Mutating a nanobody against a thioesterase domain-containing protein

The target is a thioesterase domain-containing protein: MKDFHFDAISAFENYEIEKMRDGHVVVTTKVVNSSLNYYGNAHGGYLFTLCDQISGLVVISLGLDGVTLQSSINYLKAGKLDDVLTIKGECVHQGRTTCVMDVDITNQEGRNVCKATFTMFVTGQRSEERRVRI

The starting nanobody, numbered sequentially along its chain: QLQLVESGGGLVQAGGSMRLSCAASGTKTPVTMGWHRQAPGKQRELVARIPNTYIRYDDSVKGRFTISRDNTKNTVYLQMNSLKVEDTAVYYCAAKALASVDGLVELQEYWGQGTQVTVSS

Folding the sequences together gives this model.
Amino acid sequence: MKDFHFDAISAFENYEIEKMRDGHVVVTTKVVNSSLNYYGNAHGGYLFTLCDQISGLVVISLGLDGVTLQSSINYLKAGKLDDVLTIKGECVHQGRTTCVMDVDITNQEGRNVCKATFTMFVTGQRSEERRVRI
Amino acid sequence: QLQLVESGGGLVQAGGSMRLSCAASGTKTPVTMGWHRQAPGKQRELVARIPNTYIRYDDSVKGRFTISRDNTKNTVYLQMNSLKVEDTAVYYCAAKALASVDGLVELQEYWGQGTQVTVSS
Repeated sequence: MKDFHFDAISAFENYEIEKMRDGHVVVTTKVVNSSLNYYGNAHGGYLFTLCDQISGLVVISLGLDGVTLQSSINYLKAGKLDDVLTIKGECVHQGRTTCVMDVDITNQEGRNVCKATFTMFVTGQRSEERRVRI
Repeated sequence: QLQLVESGGGLVQAGGSMRLSCAASGTKTPVTMGWHRQAPGKQRELVARIPNTYIRYDDSVKGRFTISRDNTKNTVYLQMNSLKVEDTAVYYCAAKALASVDGLVELQEYWGQGTQVTVSS
């Protein structure tokens, strides 16, 4: 084994926003080498980052600003190099200070890669259009 | 508001080359820019699309067409080589950008007026 080091893990080096409207967001991305773990599978942290960022877009689609308060994620199937992942986020509860999001990732065959729930804490309303983080 | 201005179309012989340009102006920064085309009697179809790093081409133009983007000018280019008669179409510049609609934020799609490309045999 050569000298140990942590590899940098990246997300959204490529993406396409397919839908963003009223608490519904759909984004696609292709798995690249910089998103893989040692076994050649999509890194769990990479998949989490996809879900967390889409949850942020869902908040923005509601005209709000927010930050992640709590989340849970289940990893159901390995993602592979060159897989085209579809990340779907949906607001399933909108309260005064919190929003709850369901976020699913499927691969190009329609199989579930992961399923997540995010609770977002609302920090304000957007007074004008702002740059969207991805 | 986002406005798309296309240029570069016209008449060309089969086997020739042509370069299309599309400049985006306005208060919004496009997330994605690209080209679509519509041949007579056919549906509008994607030709090439360029977000930040991922480029997508229709299979019928791979190896012959090249899309590029100059982010400093918000301009996208389509270099078309080895043109065929079946490439004859109106070519539309397209962009997607986020917009505020009734206090919500949604992805909006913007189109140019189109430019005719005619390839003669």

All structures and binding changes here are computed predictions, not laboratory measurements.

1. What does G103Y/E106V in CDR3 do to the starting design? The variant ranks worse, so the start remains the running best. Binder G103 had only grazed target L62 and G63, while binder E106 formed a salt bridge with target R21. The variant cannot be placed reliably on the target, so any explanation is tentative: valine cannot pair with a charge, and tyrosine may not fit where glycine did.

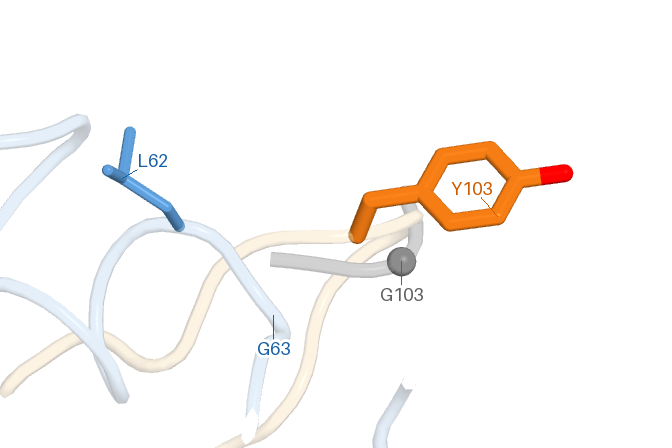
G103Y is overlaid on the earlier design's pose near target L62 and G63, with the old side chain gray, the new one orange and target residues blue. Throughout, dashed lines are the polar contacts of just the one model drawn; some don't hold up in repeat predictions, and the text doesn't count them.

2. How does L98R in CDR3 fare? It is predicted to be deleterious and is dropped. The leucine lay against target M20 and V132. The variant's pose is uncertain, but a charged side chain would plausibly suit this hydrophobic patch poorly.

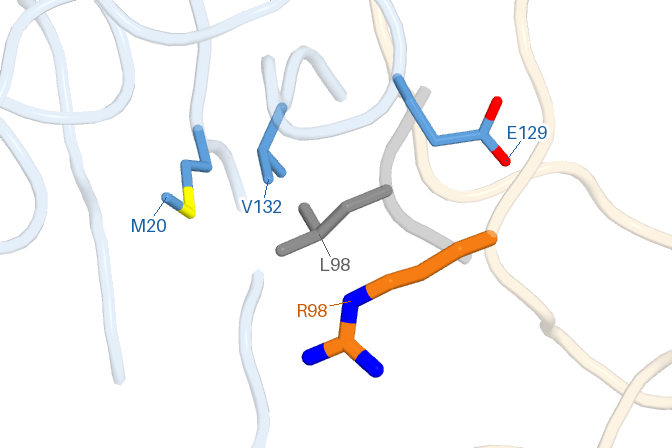
L98R is shown with target M20, E129 and V132.

3. What follows from P51S/S100Y, in CDR2 and CDR3? The modelled interaction gets much stronger, and this becomes the running best. Binder S51 rests against target E16, which proline only brushed. Binder Y100 reaches target E128, where serine had no lasting contact, and binder Y54 gains contacts with target Y15, E16 and T28. Removing proline may let CDR2 settle while the new ring bridges a gap to a target loop, but the two effects are not separated here.

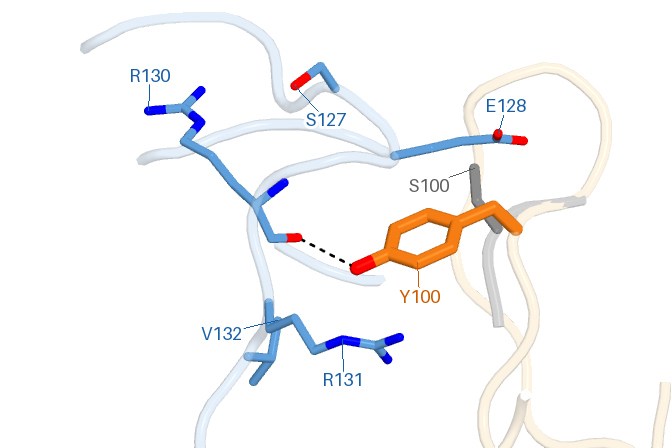
S100Y is shown beside target S127, E128, R130, R131 and V132.

4. Does T32S in CDR1 change the ranking? It ranks better and is carried forward. Threonine only skimmed target E16 and I17, whereas serine hydrogen-bonds to E16, perhaps because losing the methyl group frees the hydroxyl to turn. Binder N52 and K96 also gain hydrogen bonds to the backbone of target E13 and I17, respectively. The gains apparently outweigh the salt bridges lost between binder R49 and target E18 and between binder R56 and target E16.

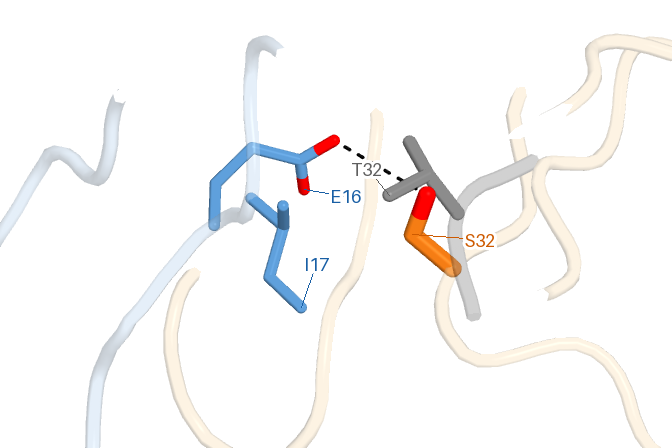
T32S is shown with target E16 and I17.

5. What is the effect of N52G/Y54R in CDR2? The pair is predicted to be harmful and is not kept. Glycine gives up the hydrogen bond from binder N52 to the backbone of target E13. Arginine hydrogen-bonds to target T28 but lacks the tyrosine's packing against target E16 and T29, and binder S32 loses its bond to target E16. A flat ring may cover this surface better, though either mutation could be responsible.

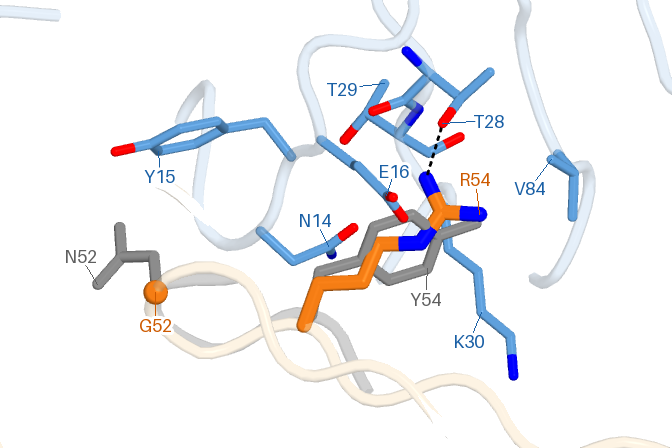
N52G/Y54R is shown with target N14, Y15, E16, T28 and T29.

6. Where does R49Y/S51K, also in CDR2, rank? It ranks far worse, leaving the running best unchanged. Binder Y49 lies against target E16 as arginine did. Binder K51 touches target Y15 but loses serine's hydrogen bond to that residue's backbone, and binder S32 and N52 lose their hydrogen bonds too. Lysine may be too long for this spot, and removing the charge at 49 beside a glutamate may add to the cost.

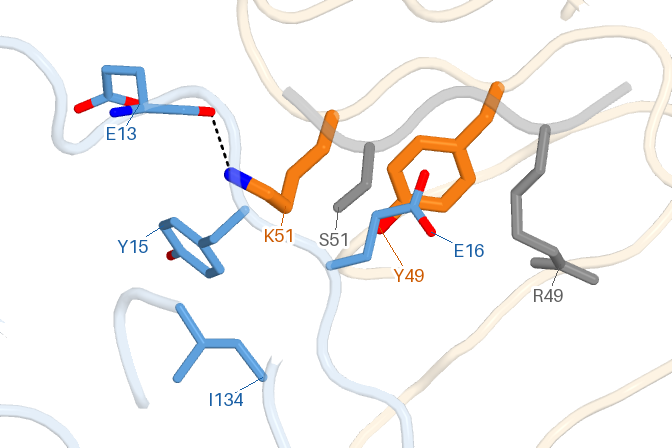
R49Y/S51K is shown with target E13, Y15, E16 and I134.

7. How does the design respond to Y100N/V105Q in CDR3? The modelled interaction gets much weaker, and both mutations are set aside. Binder Y100 had spread over target R126, S127 and E128, while asparagine hardly reaches E128. Binder V105 had nestled among target M20, I60 and V132, with a backbone hydrogen bond to target S61; glutamine retains only the I60 contact. Both polar replacements give up packing, so both may contribute.

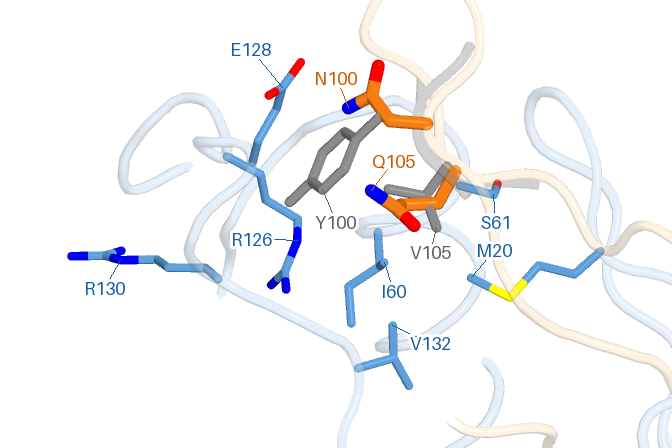
Y100N/V105Q is shown with target M20, I60, S61, R126, E128 and V132.

8. What about K28V/N52G, spanning CDR1 and CDR2? This variant is predicted to be beneficial and becomes the running best. Binder K28 had no stable contact, but now the backbones of binder V28 and G26 hydrogen-bond to target R131. Binder G52 gives up the bond to target E13, while binder R56 regains its salt bridge to target E16 and binder Y100 reaches target V132. Removing a lysine may ease CDR1's approach to the positively charged arginine, although neither mutation is tested alone.

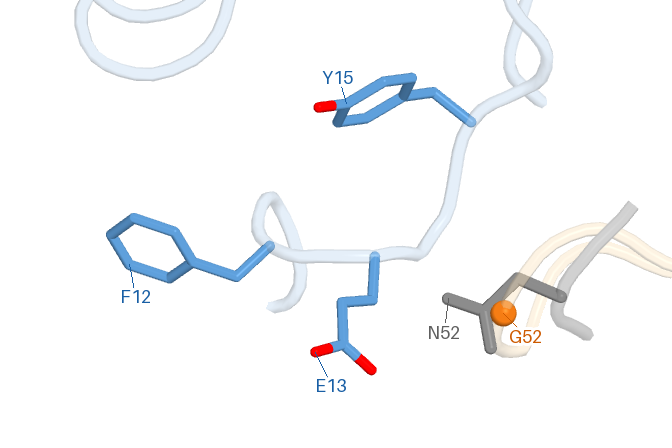
N52G is shown with target F12, E13 and Y15.

9. How does T53S/L104F, in CDR2 and CDR3, compare? It ranks worse and is discarded. Binder S53 preserves threonine's hydrogen bonds to the backbone of target E13. Binder F104 stays on target L62 but loses leucine's contact with target D22, and CDR1 loses its hydrogen bonds to target R131. The rigid ring may fit less well, but the local contacts do not explain the change in CDR1.

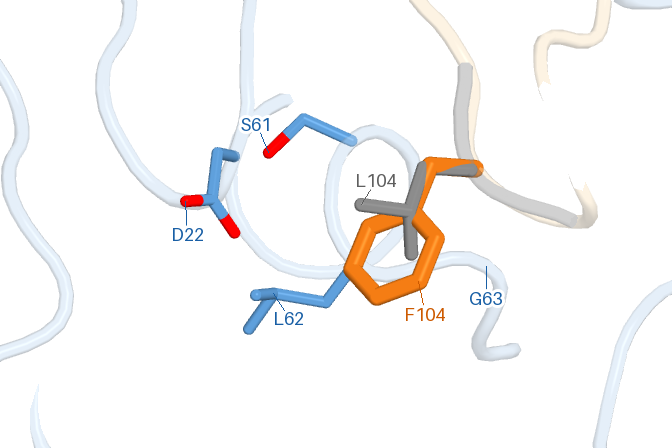
L104F is shown with target D22, S61, L62 and G63.

10. What does Y54R do by itself? The modelled interaction gets weaker, so tyrosine stays. Its ring had covered target N14 to E16 and T28 to K30. Arginine packs against only N14 and T28 of these, and binder G26, V28 and S32 lose their hydrogen bonds. Its own new bonds to target T28 apparently cannot replace broad aromatic packing.

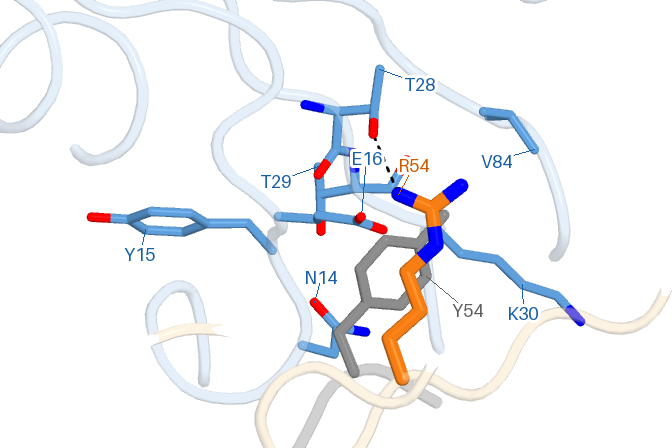
Y54R is shown with target N14, Y15, E16, T28, T29 and K30.

11. Does adding one carbon in CDR3, through V105I, matter? The mutation is predicted to be deleterious and is not kept. Valine's contacts with target M20, I60 and V132 vanish, along with its backbone bond to target S61, and isoleucine touches target F4 instead. CDR1 also loses its bonds to target R131. Since glutamine disrupted this site too, the pocket seems to select for size as well as hydrophobicity.

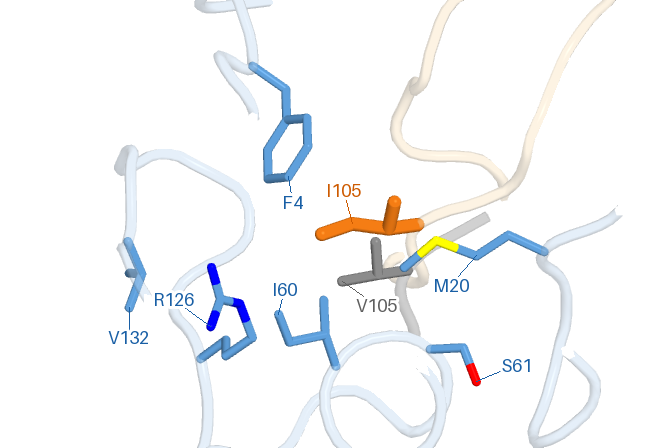
V105I is shown with target F4, M20, I60, S61 and V132.

12. What comes of combining two CDR2 mutations as T53S/Y54R? The variant ranks far worse, and the running best stands. Binder S53 again keeps the bonds to target E13. Binder R54 hydrogen-bonds to target T28 but now packs against only target N14, and CDR1 loses bonds to target R131 and E16. The drop exceeds that of Y54R alone, suggesting that the methyl group of binder T53 helps support the loop.

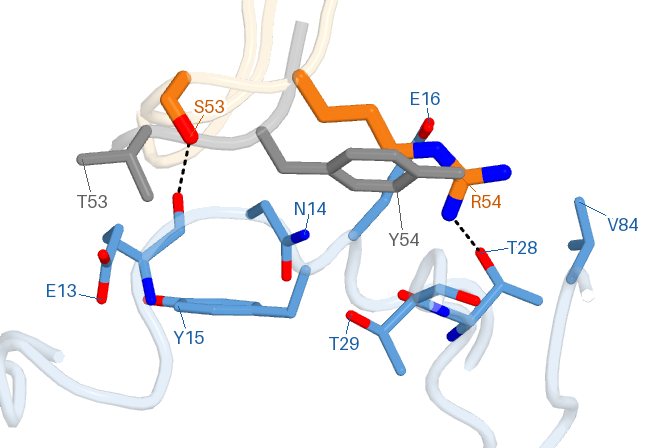
T53S/Y54R is shown with target E13, N14, Y15, E16 and T28.

13. How does S51R/L104F, in CDR2 and CDR3, turn out? It is predicted to be very harmful and is dropped. Binder R51 trades serine's packing against target E16 for contacts with target E13, Y15 and I134, including new hydrogen bonds. Binder F104 this time retains both of leucine's partners, target D22 and L62, yet CDR1 loses its bonds to target R131. As with lysine, a long residue at 51 may displace neighbouring loops, though its share of the loss is not isolated.

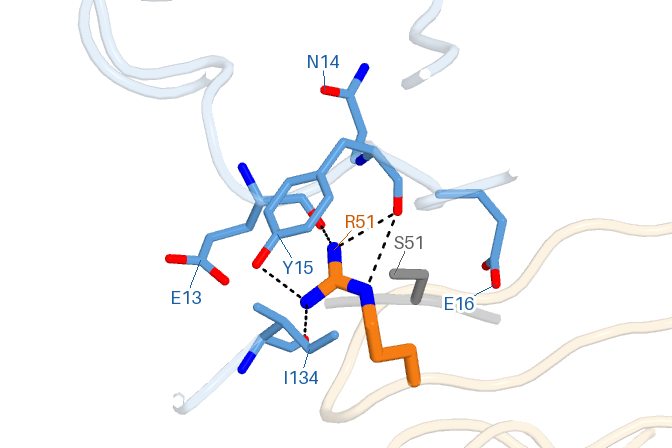
S51R is shown with target E13, N14, Y15, E16 and I134.

14. What happens with Y100N alone? The modelled interaction gets much weaker, so this CDR3 tyrosine is retained. It had hydrogen-bonded to the backbone of target S127 and lain across target S127, E128, E129 and V132. Asparagine keeps only the E128 contact, and binder G26, V28 and T53 lose backbone hydrogen bonds. It is probably too short to span this target loop.

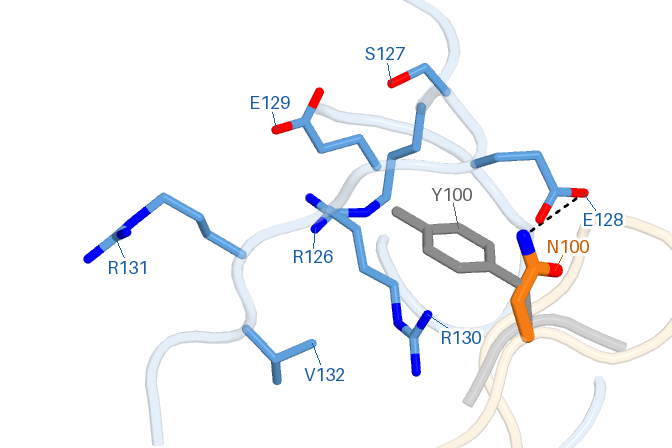
Y100N is shown with the target loop from R126 to V132.

15. Where does G26Q/Y100M, in CDR1 and CDR3, leave the design? It ranks far worse and is set aside. Binder Q26 loses glycine's backbone bond to target R131, and the neighbouring CDR1 bonds go with it. Methionine, like asparagine, contacts only target E128, which suggests that a flexible hydrophobic chain cannot stand in for tyrosine's ring and hydroxyl. Losing glycine's backbone freedom may also contribute.

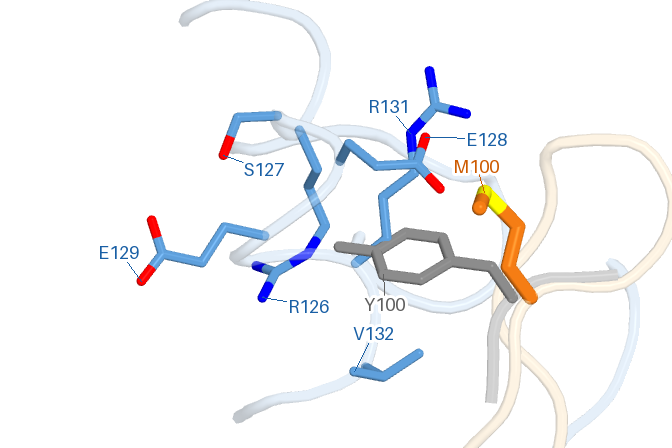
Y100M is shown with target S127, E128, E129, R131 and V132.

16. What is the result of G52Y/E106D, in CDR2 and CDR3? The pair is predicted to be strongly deleterious and is not adopted. Binder Y52 merely grazes target Y15, much as glycine grazed target E13, and binder D106 preserves the salt bridge to target R21. These contacts do not explain so large a drop. Binder G26, V28 and T53 lose backbone hydrogen bonds, so the added bulk or the shorter acid may shift the whole binder.

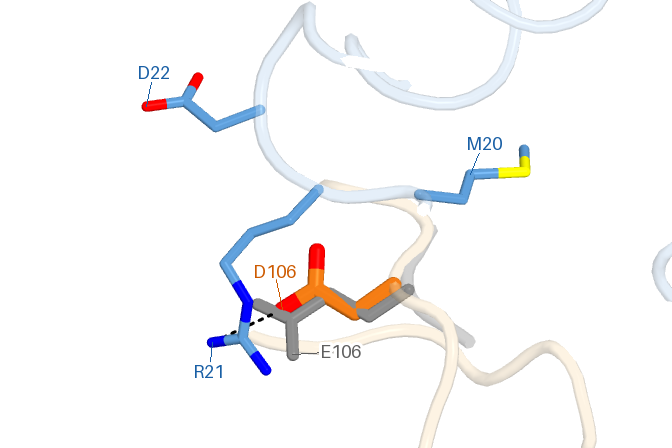
E106D is shown with target M20, R21 and D22.

The overall best is variant 8, which carries K28V/T32S/P51S/N52G/S100Y, ranks far better than the start and has a confidently predicted interface: QLQLVESGGGLVQAGGSMRLSCAASGTVTPVSMGWHRQAPGKQRELVARISGTYIRYDDSVKGRFTISRDNTKNTVYLQMNSLKVEDTAVYYCAAKALAYVDGLVELQEYWGQGTQVTVSS

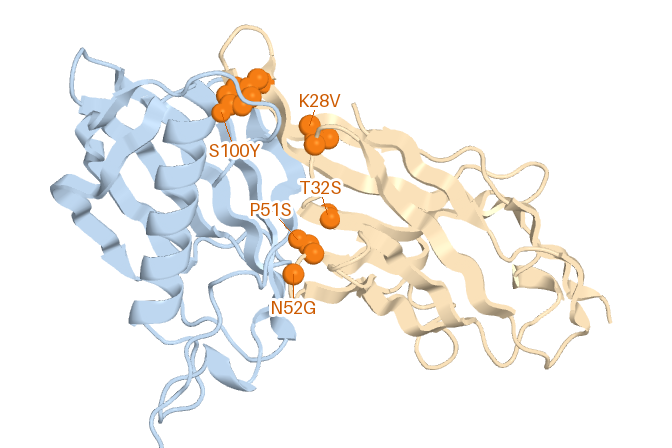
The final complex is shown with the target pale blue, the binder pale orange and the side chains that differ from the start as orange spheres.

The predictions favor a binder with two broadly packed tyrosines: Y54 across target N14 to E16 and T28 to K30, and Y100 along the target loop from S127 to V132. They favor hydrophobic L98, V105 and L107 around target M20, with valine's compact size at 105 and backbone hydrogen bonds to target M20 and S61. Charges are complementary in the best model, with binder R49, R56 and K96 at the acidic patch of target E16 and E18, and binder E106 opposite target R21. Small serines at binder 32 and 51 supply hydrogen bonds, while binder G26, V28 and T29 hold target R131.

The predictions argue against arginine at binder 54 or 98, asparagine at 100 and even a slightly larger residue at 105. With less certainty, because the mutations came in pairs, they also disfavor long basic residues at 51, methionine at 100, aromatic rings at 52, 103 or 104, and trimming T53 to serine.